# Side-chain swaps in a minibinder against a bacterial EthD domain-containing protein

The binder covered a surface of the target, a bacterial EthD domain-containing protein, where a lysine-rich helical stretch lay beside a strand bearing isoleucine and phenylalanine. Alanine, glycine and methionine residues lay among the charged side chains of the helices. The binder itself was a helical miniprotein of 75 residues.

Target sequence: MYKLIAIYKIPNDIDAFEKHYNEVHGPLAAKVPGLVELRVNKIQGTPAGASNLHIIAEMVFKNKDDFKVAMKSEENAAAGKDLMSFAKDIVSIHFAEEVVTKPL

Starting binder sequence: SMEKLVAGMTIKDLEAFAEFLKIQLEIDQNHLKYLEESGKASEAQLAEARDDVQDQAEFYQEFLAVLEARKKAAQ

Co-folded model of the target and the binder:
């Protein structure tokens, strides 16, 4: 699996951020071609106390070739435009290859 | 195609997506730099990372050319 990972810091207005994310951004991201799964992880905390992160989102693709096609699509352009409109200052983008880990 | 991708975009839309494409190119460039500096990357890993940078850079430059043409036409 190959992934785009979006990591969001805590927004200034959590309710407004979550409303836009769920009603606008999520639906746009879900239309991206070749997307196997969209995983949205809302951060609940960390052992050291309060986390500075709010959401870690994962756009999962079967392989890098499908990912590269997806990143050039009009659907991804719409999602990327929306991302820059509401989360530009708090989001970081990462590309990752998923490494399968067996349970111990 | 590039023509199909940009058909419904305003200049503001093109500028927003150009920022996202620049981030994607920087990710690929930084990964290549890491592999080159590590001294541990295989020839196959280096070739793939160089290919990724080239593909993304060509797409980004093609997209920027459309943006600049649209801005010039709007003057």

Each variant was made from the running best and compared with it. All structures and binding effects described here, however plausible, were computed rather than measured.

## The binder's loop and the target's helical face

According to the prediction, the M9F variant bound the target better than the starting design. Met9, in a loop of the binder, had only grazed target Ala77, whereas Phe9 rested against both Ala77 and Lys81. A flat, rigid ring probably covered the alanine methyl group and the hydrocarbon part of the lysine more fully than flexible methionine had. Elsewhere, binder Leu5 gained contact with target Ser73 and Ala77, binder Phe20 reached target Met84, and binder Gln24 lost contact with target Met71. M9F was carried forward.

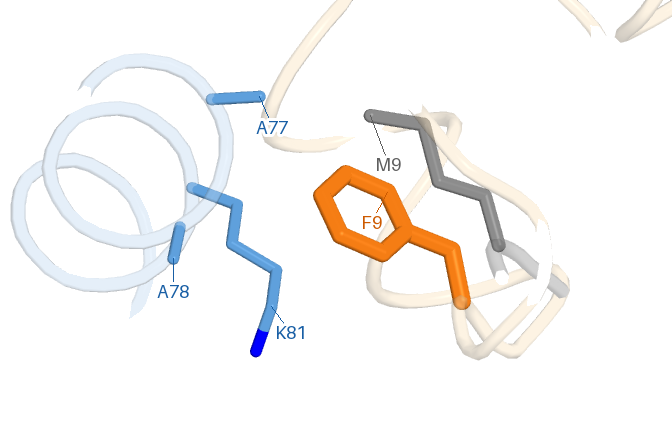
The M9F swap, with the old side chain in gray, the new one in orange, and target Ala77, Ala78 and Lys81 in blue. Here and below, any dashes link polar atoms that lie close in one sampled model; the text goes by what most predictions agree on, which may be fewer bonds.

## The nonpolar patch and the surrounding lysines

For F20Q and E48D together, the computed binding verdict was strongly unfavorable. Phe20, in the binder's second helix, had lain against target Gly80, Leu83, Met84 and Ile93, while Glu48, in the third helix, had formed a salt bridge with target Lys64. The variant could not be placed reliably on the target. Putting a polar amide on a nonpolar patch was a plausible cause, although this variant alone could not separate that change from the shortening of the acid. The pair was discarded.

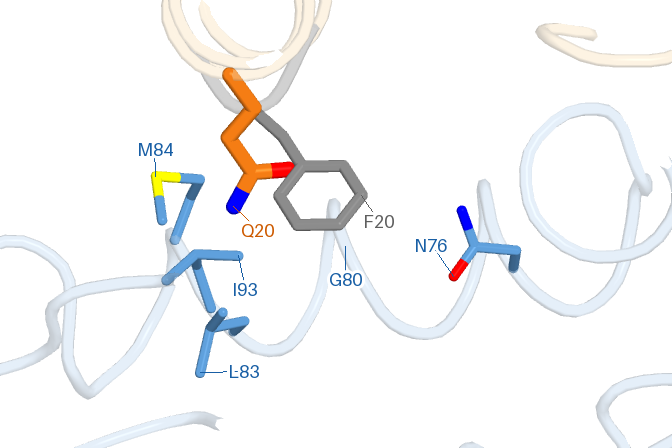
The F20Q swap beside target Gly80, Leu83, Met84 and Ile93.

The model estimated that E48Q greatly diminished binding. Glutamine retained the length of binder Glu48 but lacked the negative charge that had paired with target Lys64, and no dependable bound arrangement emerged. This suggested that the charge mattered, and Glu48 was retained.

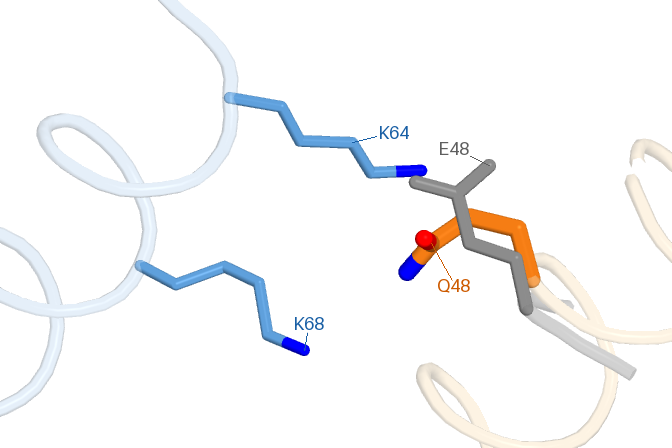
The E48Q swap with target Lys64 and Lys68.

The loop swap F9Q in the binder was predicted to weaken binding severely. Where Phe9 had covered target Ala77 and Lys81, Gln9 only brushed Lys81. Binder Leu5 also lost target Ser73 and Ala77, and binder Phe20 lost target Leu83, although binder Gln24 regained target Met71. This near reversal of the M9F changes suggested that the ring helped seat other residues as well as itself. Phe9 stayed.

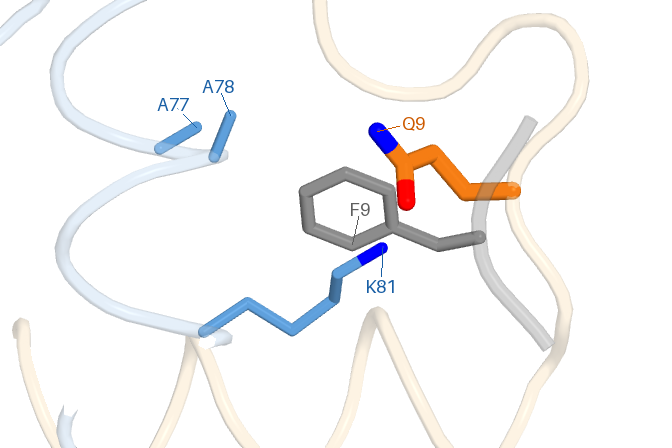
The F9Q swap near target Ala77, Ala78 and Lys81.

For predicted binding to the target, E48T was detrimental. The short, neutral threonine scarcely reached target Lys64, and the salt bridge was gone, again pointing to a need for an acid at binder position 48. The contacts did not explain why threonine cost less than glutamine. The swap was dropped.

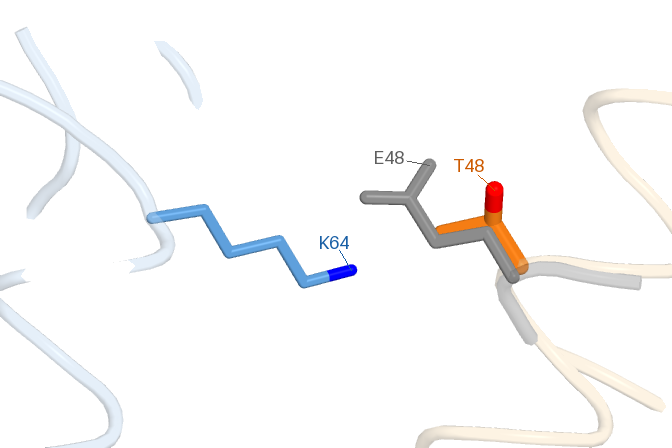
The E48T swap opposite target Lys64.

According to the prediction, the F59E variant bound the target worse than the running best. Phe59, in the binder's third helix, had leaned on target Lys72, while Glu59 made only glancing contact with target Met71 and Lys72. An acid might seem a natural partner for lysine, but no salt bridge formed. The ring had probably been using the lysine's nonpolar stem, and it was kept.

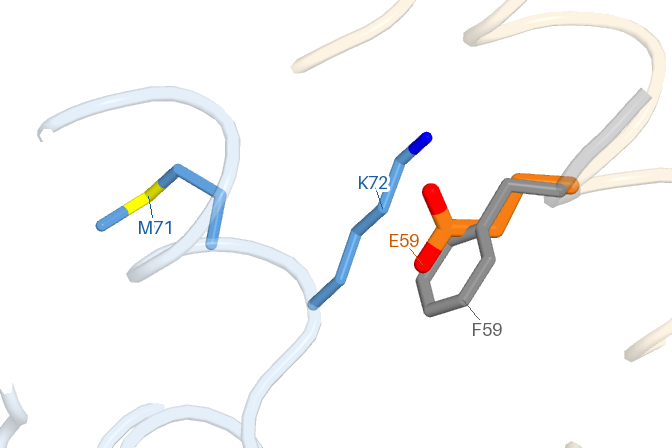
The F59E swap alongside target Met71 and Lys72.

For D52Y, the modelled binding verdict was strongly unfavorable. Asp52, also in the binder's third helix, had formed salt bridges with target Lys64 and Lys68. With tyrosine there, the binder's position on the target became uncertain. Lost charge, added bulk or both could have been responsible, and the swap was not adopted.

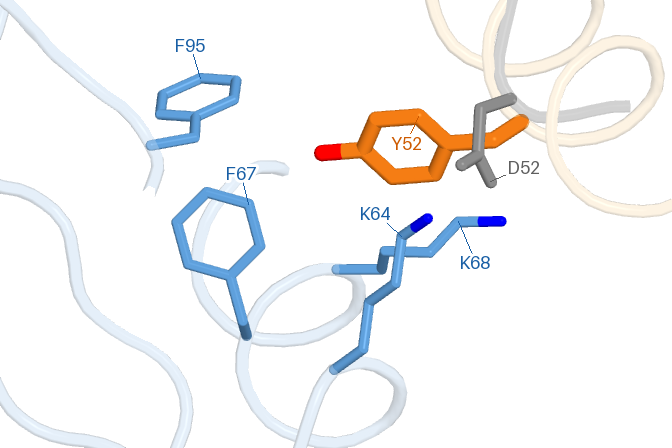
The D52Y variant laid onto the earlier design's pose, with target Lys64, Phe67, Lys68 and Phe95.

The model estimated that F20M sharply diminished binding. Binder Phe20 had fitted against target Gly80, Leu83, Met84 and Ile93, but the methionine variant yielded no trustworthy complex. Hydrophobic character alone therefore seemed insufficient. Because glycine has no side chain, it can leave a shallow hollow on a helix, which a broad ring may have filled better than a slender chain. Phe20 remained.

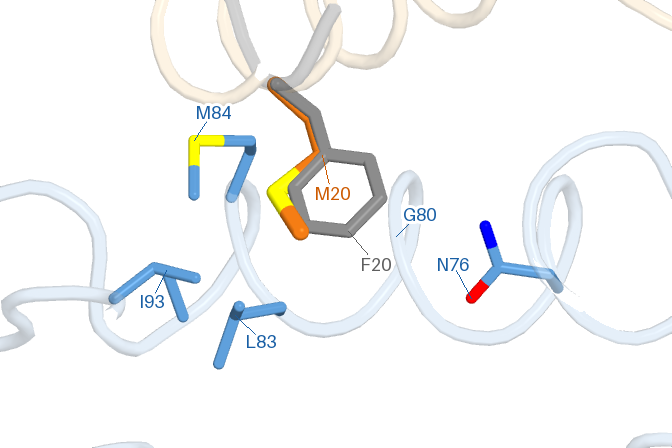
The F20M swap among target Asn76, Gly80, Leu83, Met84 and Ile93.

## The target's strand and the region around target Glu74

The second-helix swap I27T in the binder was predicted to weaken binding. Ile27 had contacted both Ile93 and Phe95 on the target's strand. Thr27 kept only Phe95, and binder Phe20 lost its own contact with Ile93. Threonine shares isoleucine's branching but is smaller and polar, so it probably left this nonpolar cluster less well filled. Ile27 was retained.

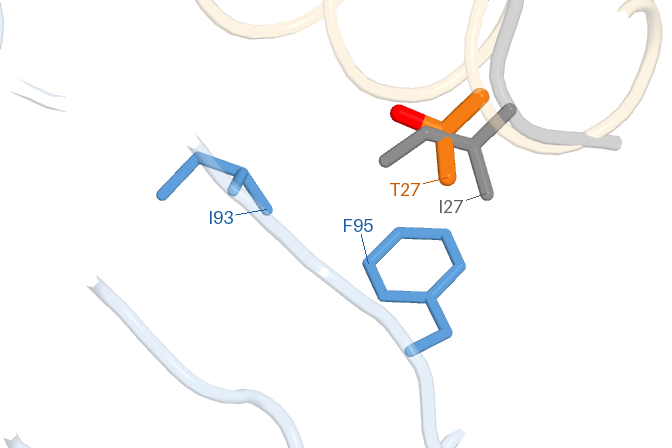
The I27T swap facing target Ile93 and Phe95.

For computed binding to the target, L5Y was highly detrimental. Leu5, in the binder's first helix, had sat against target Ser73, Glu74 and Ala77, whereas the tyrosine variant had no well-defined placement. The long, rigid side chain may have been too large for that space, and it was not carried forward.

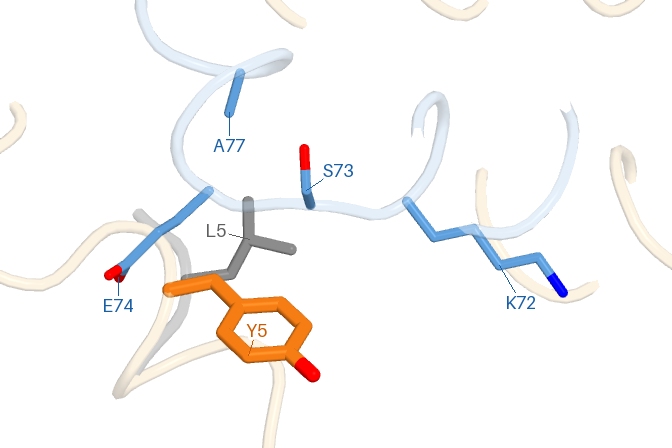
The L5Y swap next to target Lys72, Ser73, Glu74 and Ala77.

According to the prediction, the K4Y variant bound the target far worse than the running best. Both Lys4 and Tyr4 in the binder's first helix only skimmed target Glu74, so the contacts did not explain the drop. Loss of a longer-range attraction between lysine and glutamate was one possibility. Lys4 stayed in place.

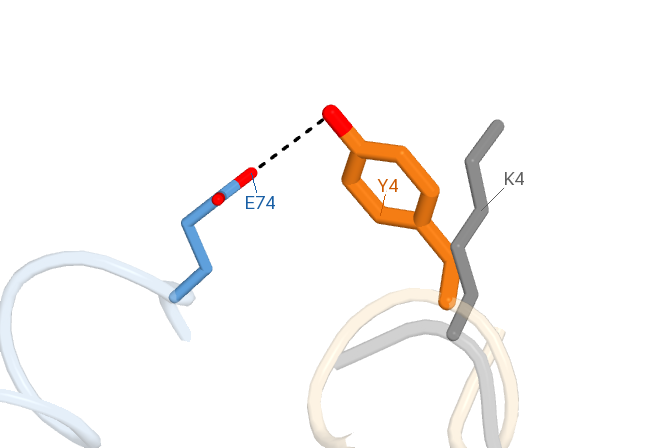
The K4Y swap near target Glu74.

For Q24L, the predicted binding verdict was strongly favorable. Gln24, in the binder's second helix, had contacted target Phe95, and Leu24 did the same. The only addition was packing between binder Asp55 and its salt-bridge partner, target Lys68. The gain therefore seemed to lie mainly in the chemistry of an existing contact: leucine can lie against an aromatic ring without the cost of stripping water from an amide. This variant became the running best.

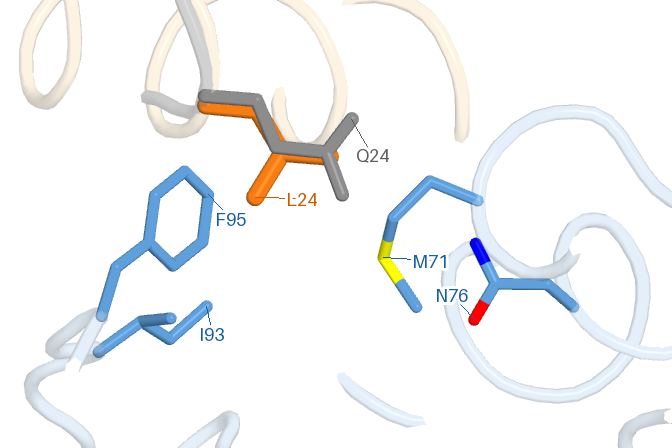
The Q24L swap with target Met71, Asn76, Ile93 and Phe95.

## Charged residues along the target's helices

The model estimated that E48D alone did not appreciably change binding. Binder Asp48 formed the same salt bridge with target Lys64 as Glu48 had. Taken with the glutamine and threonine variants, this implied that charge mattered more than length. It also pointed to F20Q as the likelier cause of the earlier paired loss, although the binder had since acquired Leu24. The running best kept Glu48.

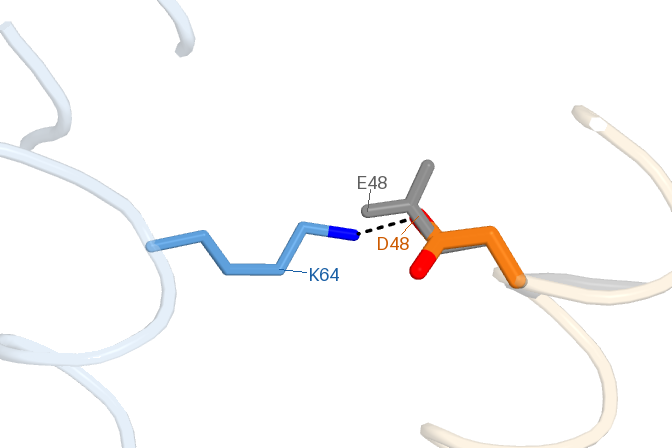
The E48D swap opposite target Lys64.

The first-helix swap L5I in the binder was predicted to strengthen binding. Leu5 had touched target Ser73, Glu74 and Ala77, whereas Ile5 retained only Glu74, so the contacts did not account for the improvement. Isoleucine has the same size as leucine but branches nearer the backbone, a shape that may have fitted more easily. L5I was carried forward.

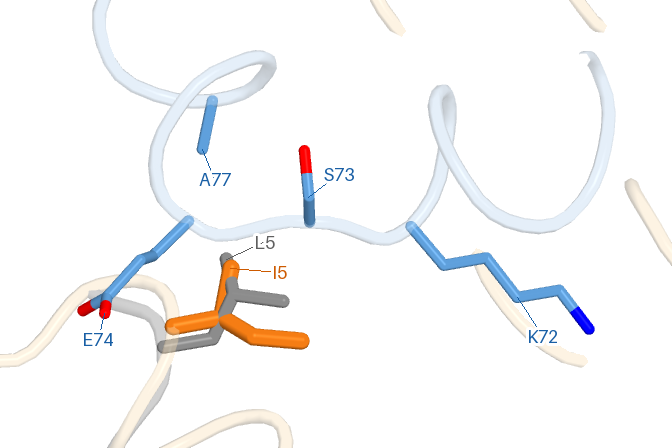
The L5I swap beside target Lys72, Ser73, Glu74 and Ala77.

For modelled binding to the target, the combination of A16D and F17Y was beneficial. In the binder's second helix, Ala16 had contacted only target Lys81, while Asp16 extended to Met84 and Ser85 as well. Binder Tyr17 lay against target Ala77 just as Phe17 had. The acid may have suited the nearby positive charge, although no salt bridge appeared, and tyrosine preserved the ring while adding a hydroxyl. Neither swap was tested alone, so the gain belonged to the pair, and both were kept.

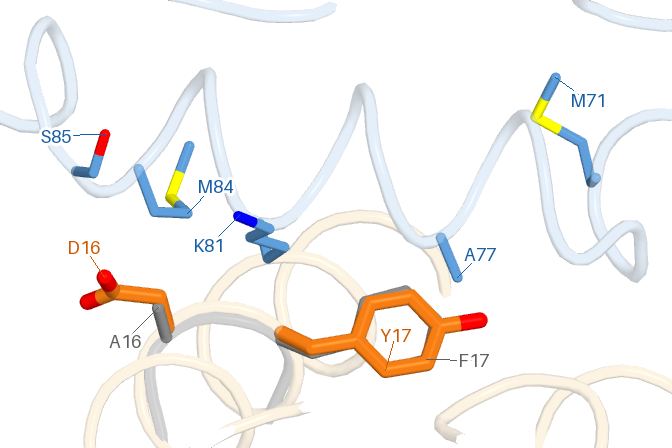
The A16D and F17Y swaps with target Met71, Ala77, Lys81, Met84 and Ser85.

According to the prediction, the I5K variant bound the target about as well as the running best. Like Ile5, binder Lys5 contacted target Glu74, and it also lay along target Lys72 and formed a hydrogen bond to that residue's backbone. The cost of immobilizing and partly desolvating a flexible, charged side chain may have offset these additions. Ile5 was retained.

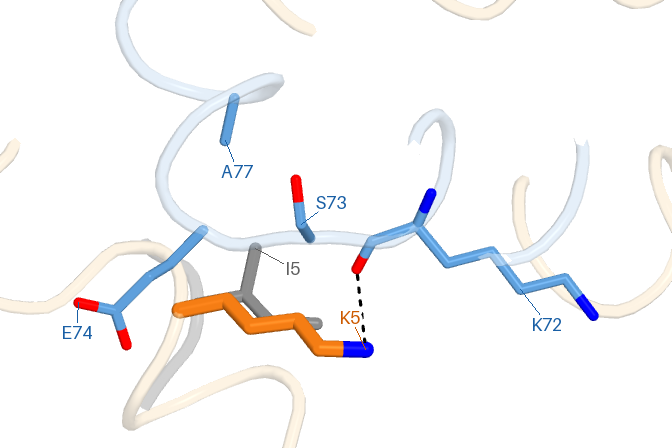
The I5K swap next to target Lys72, Ser73, Glu74 and Ala77.

## The interface as a whole

The best design overall carried L5I, M9F, A16D, F17Y and Q24L. It was predicted to bind far better than the starting design, and its interface was modelled with confidence.

Final binder sequence: SMEKIVAGFTIKDLEDYAEFLKILLEIDQNHLKYLEESGKASEAQLAEARDDVQDQAEFYQEFLAVLEARKKAAQ

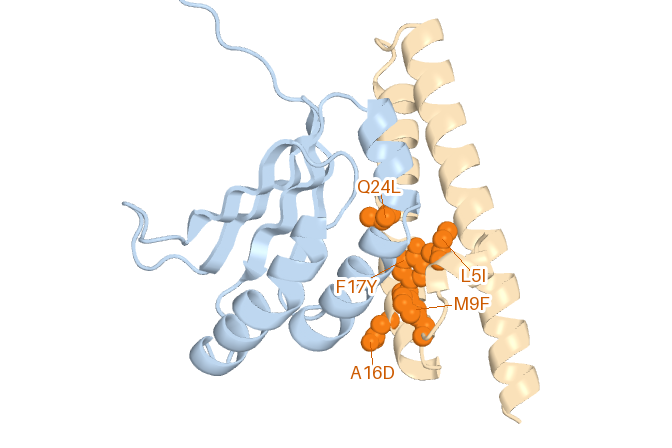
The final complex, with the target in pale blue, the binder in pale orange, and the side chains that differ from the start as orange spheres.

The predictions favored a binder with a nonpolar center. This meant phenylalanine at position 20 over target Gly80, Leu83, Met84 and Ile93, and aliphatic side chains at 24 and 27 against the target's strand. They also favored aromatic rings at binder position 9, over target Ala77 and Lys81, and at 59, along target Lys72. Beside these, they favored acids facing target Lys64 and Lys68, with either glutamate or aspartate at binder position 48 and aspartate at 52. Binder Asp16 and Tyr17 were favored as a pair. Binder Asp13, Glu19 and Asp55 formed salt bridges with target Lys81, Lys88 and Lys68, respectively, but were never varied.

The changes to avoid in the binder, by the same predictions, were polar replacements at 9, 24, 27 or 59, loss of the ring at 20, and neutral replacements for the acids at 48 or 52. In the binder's first helix, position 5 accepted isoleucine or lysine about equally, whereas tyrosine was strongly disfavored at both 4 and 5.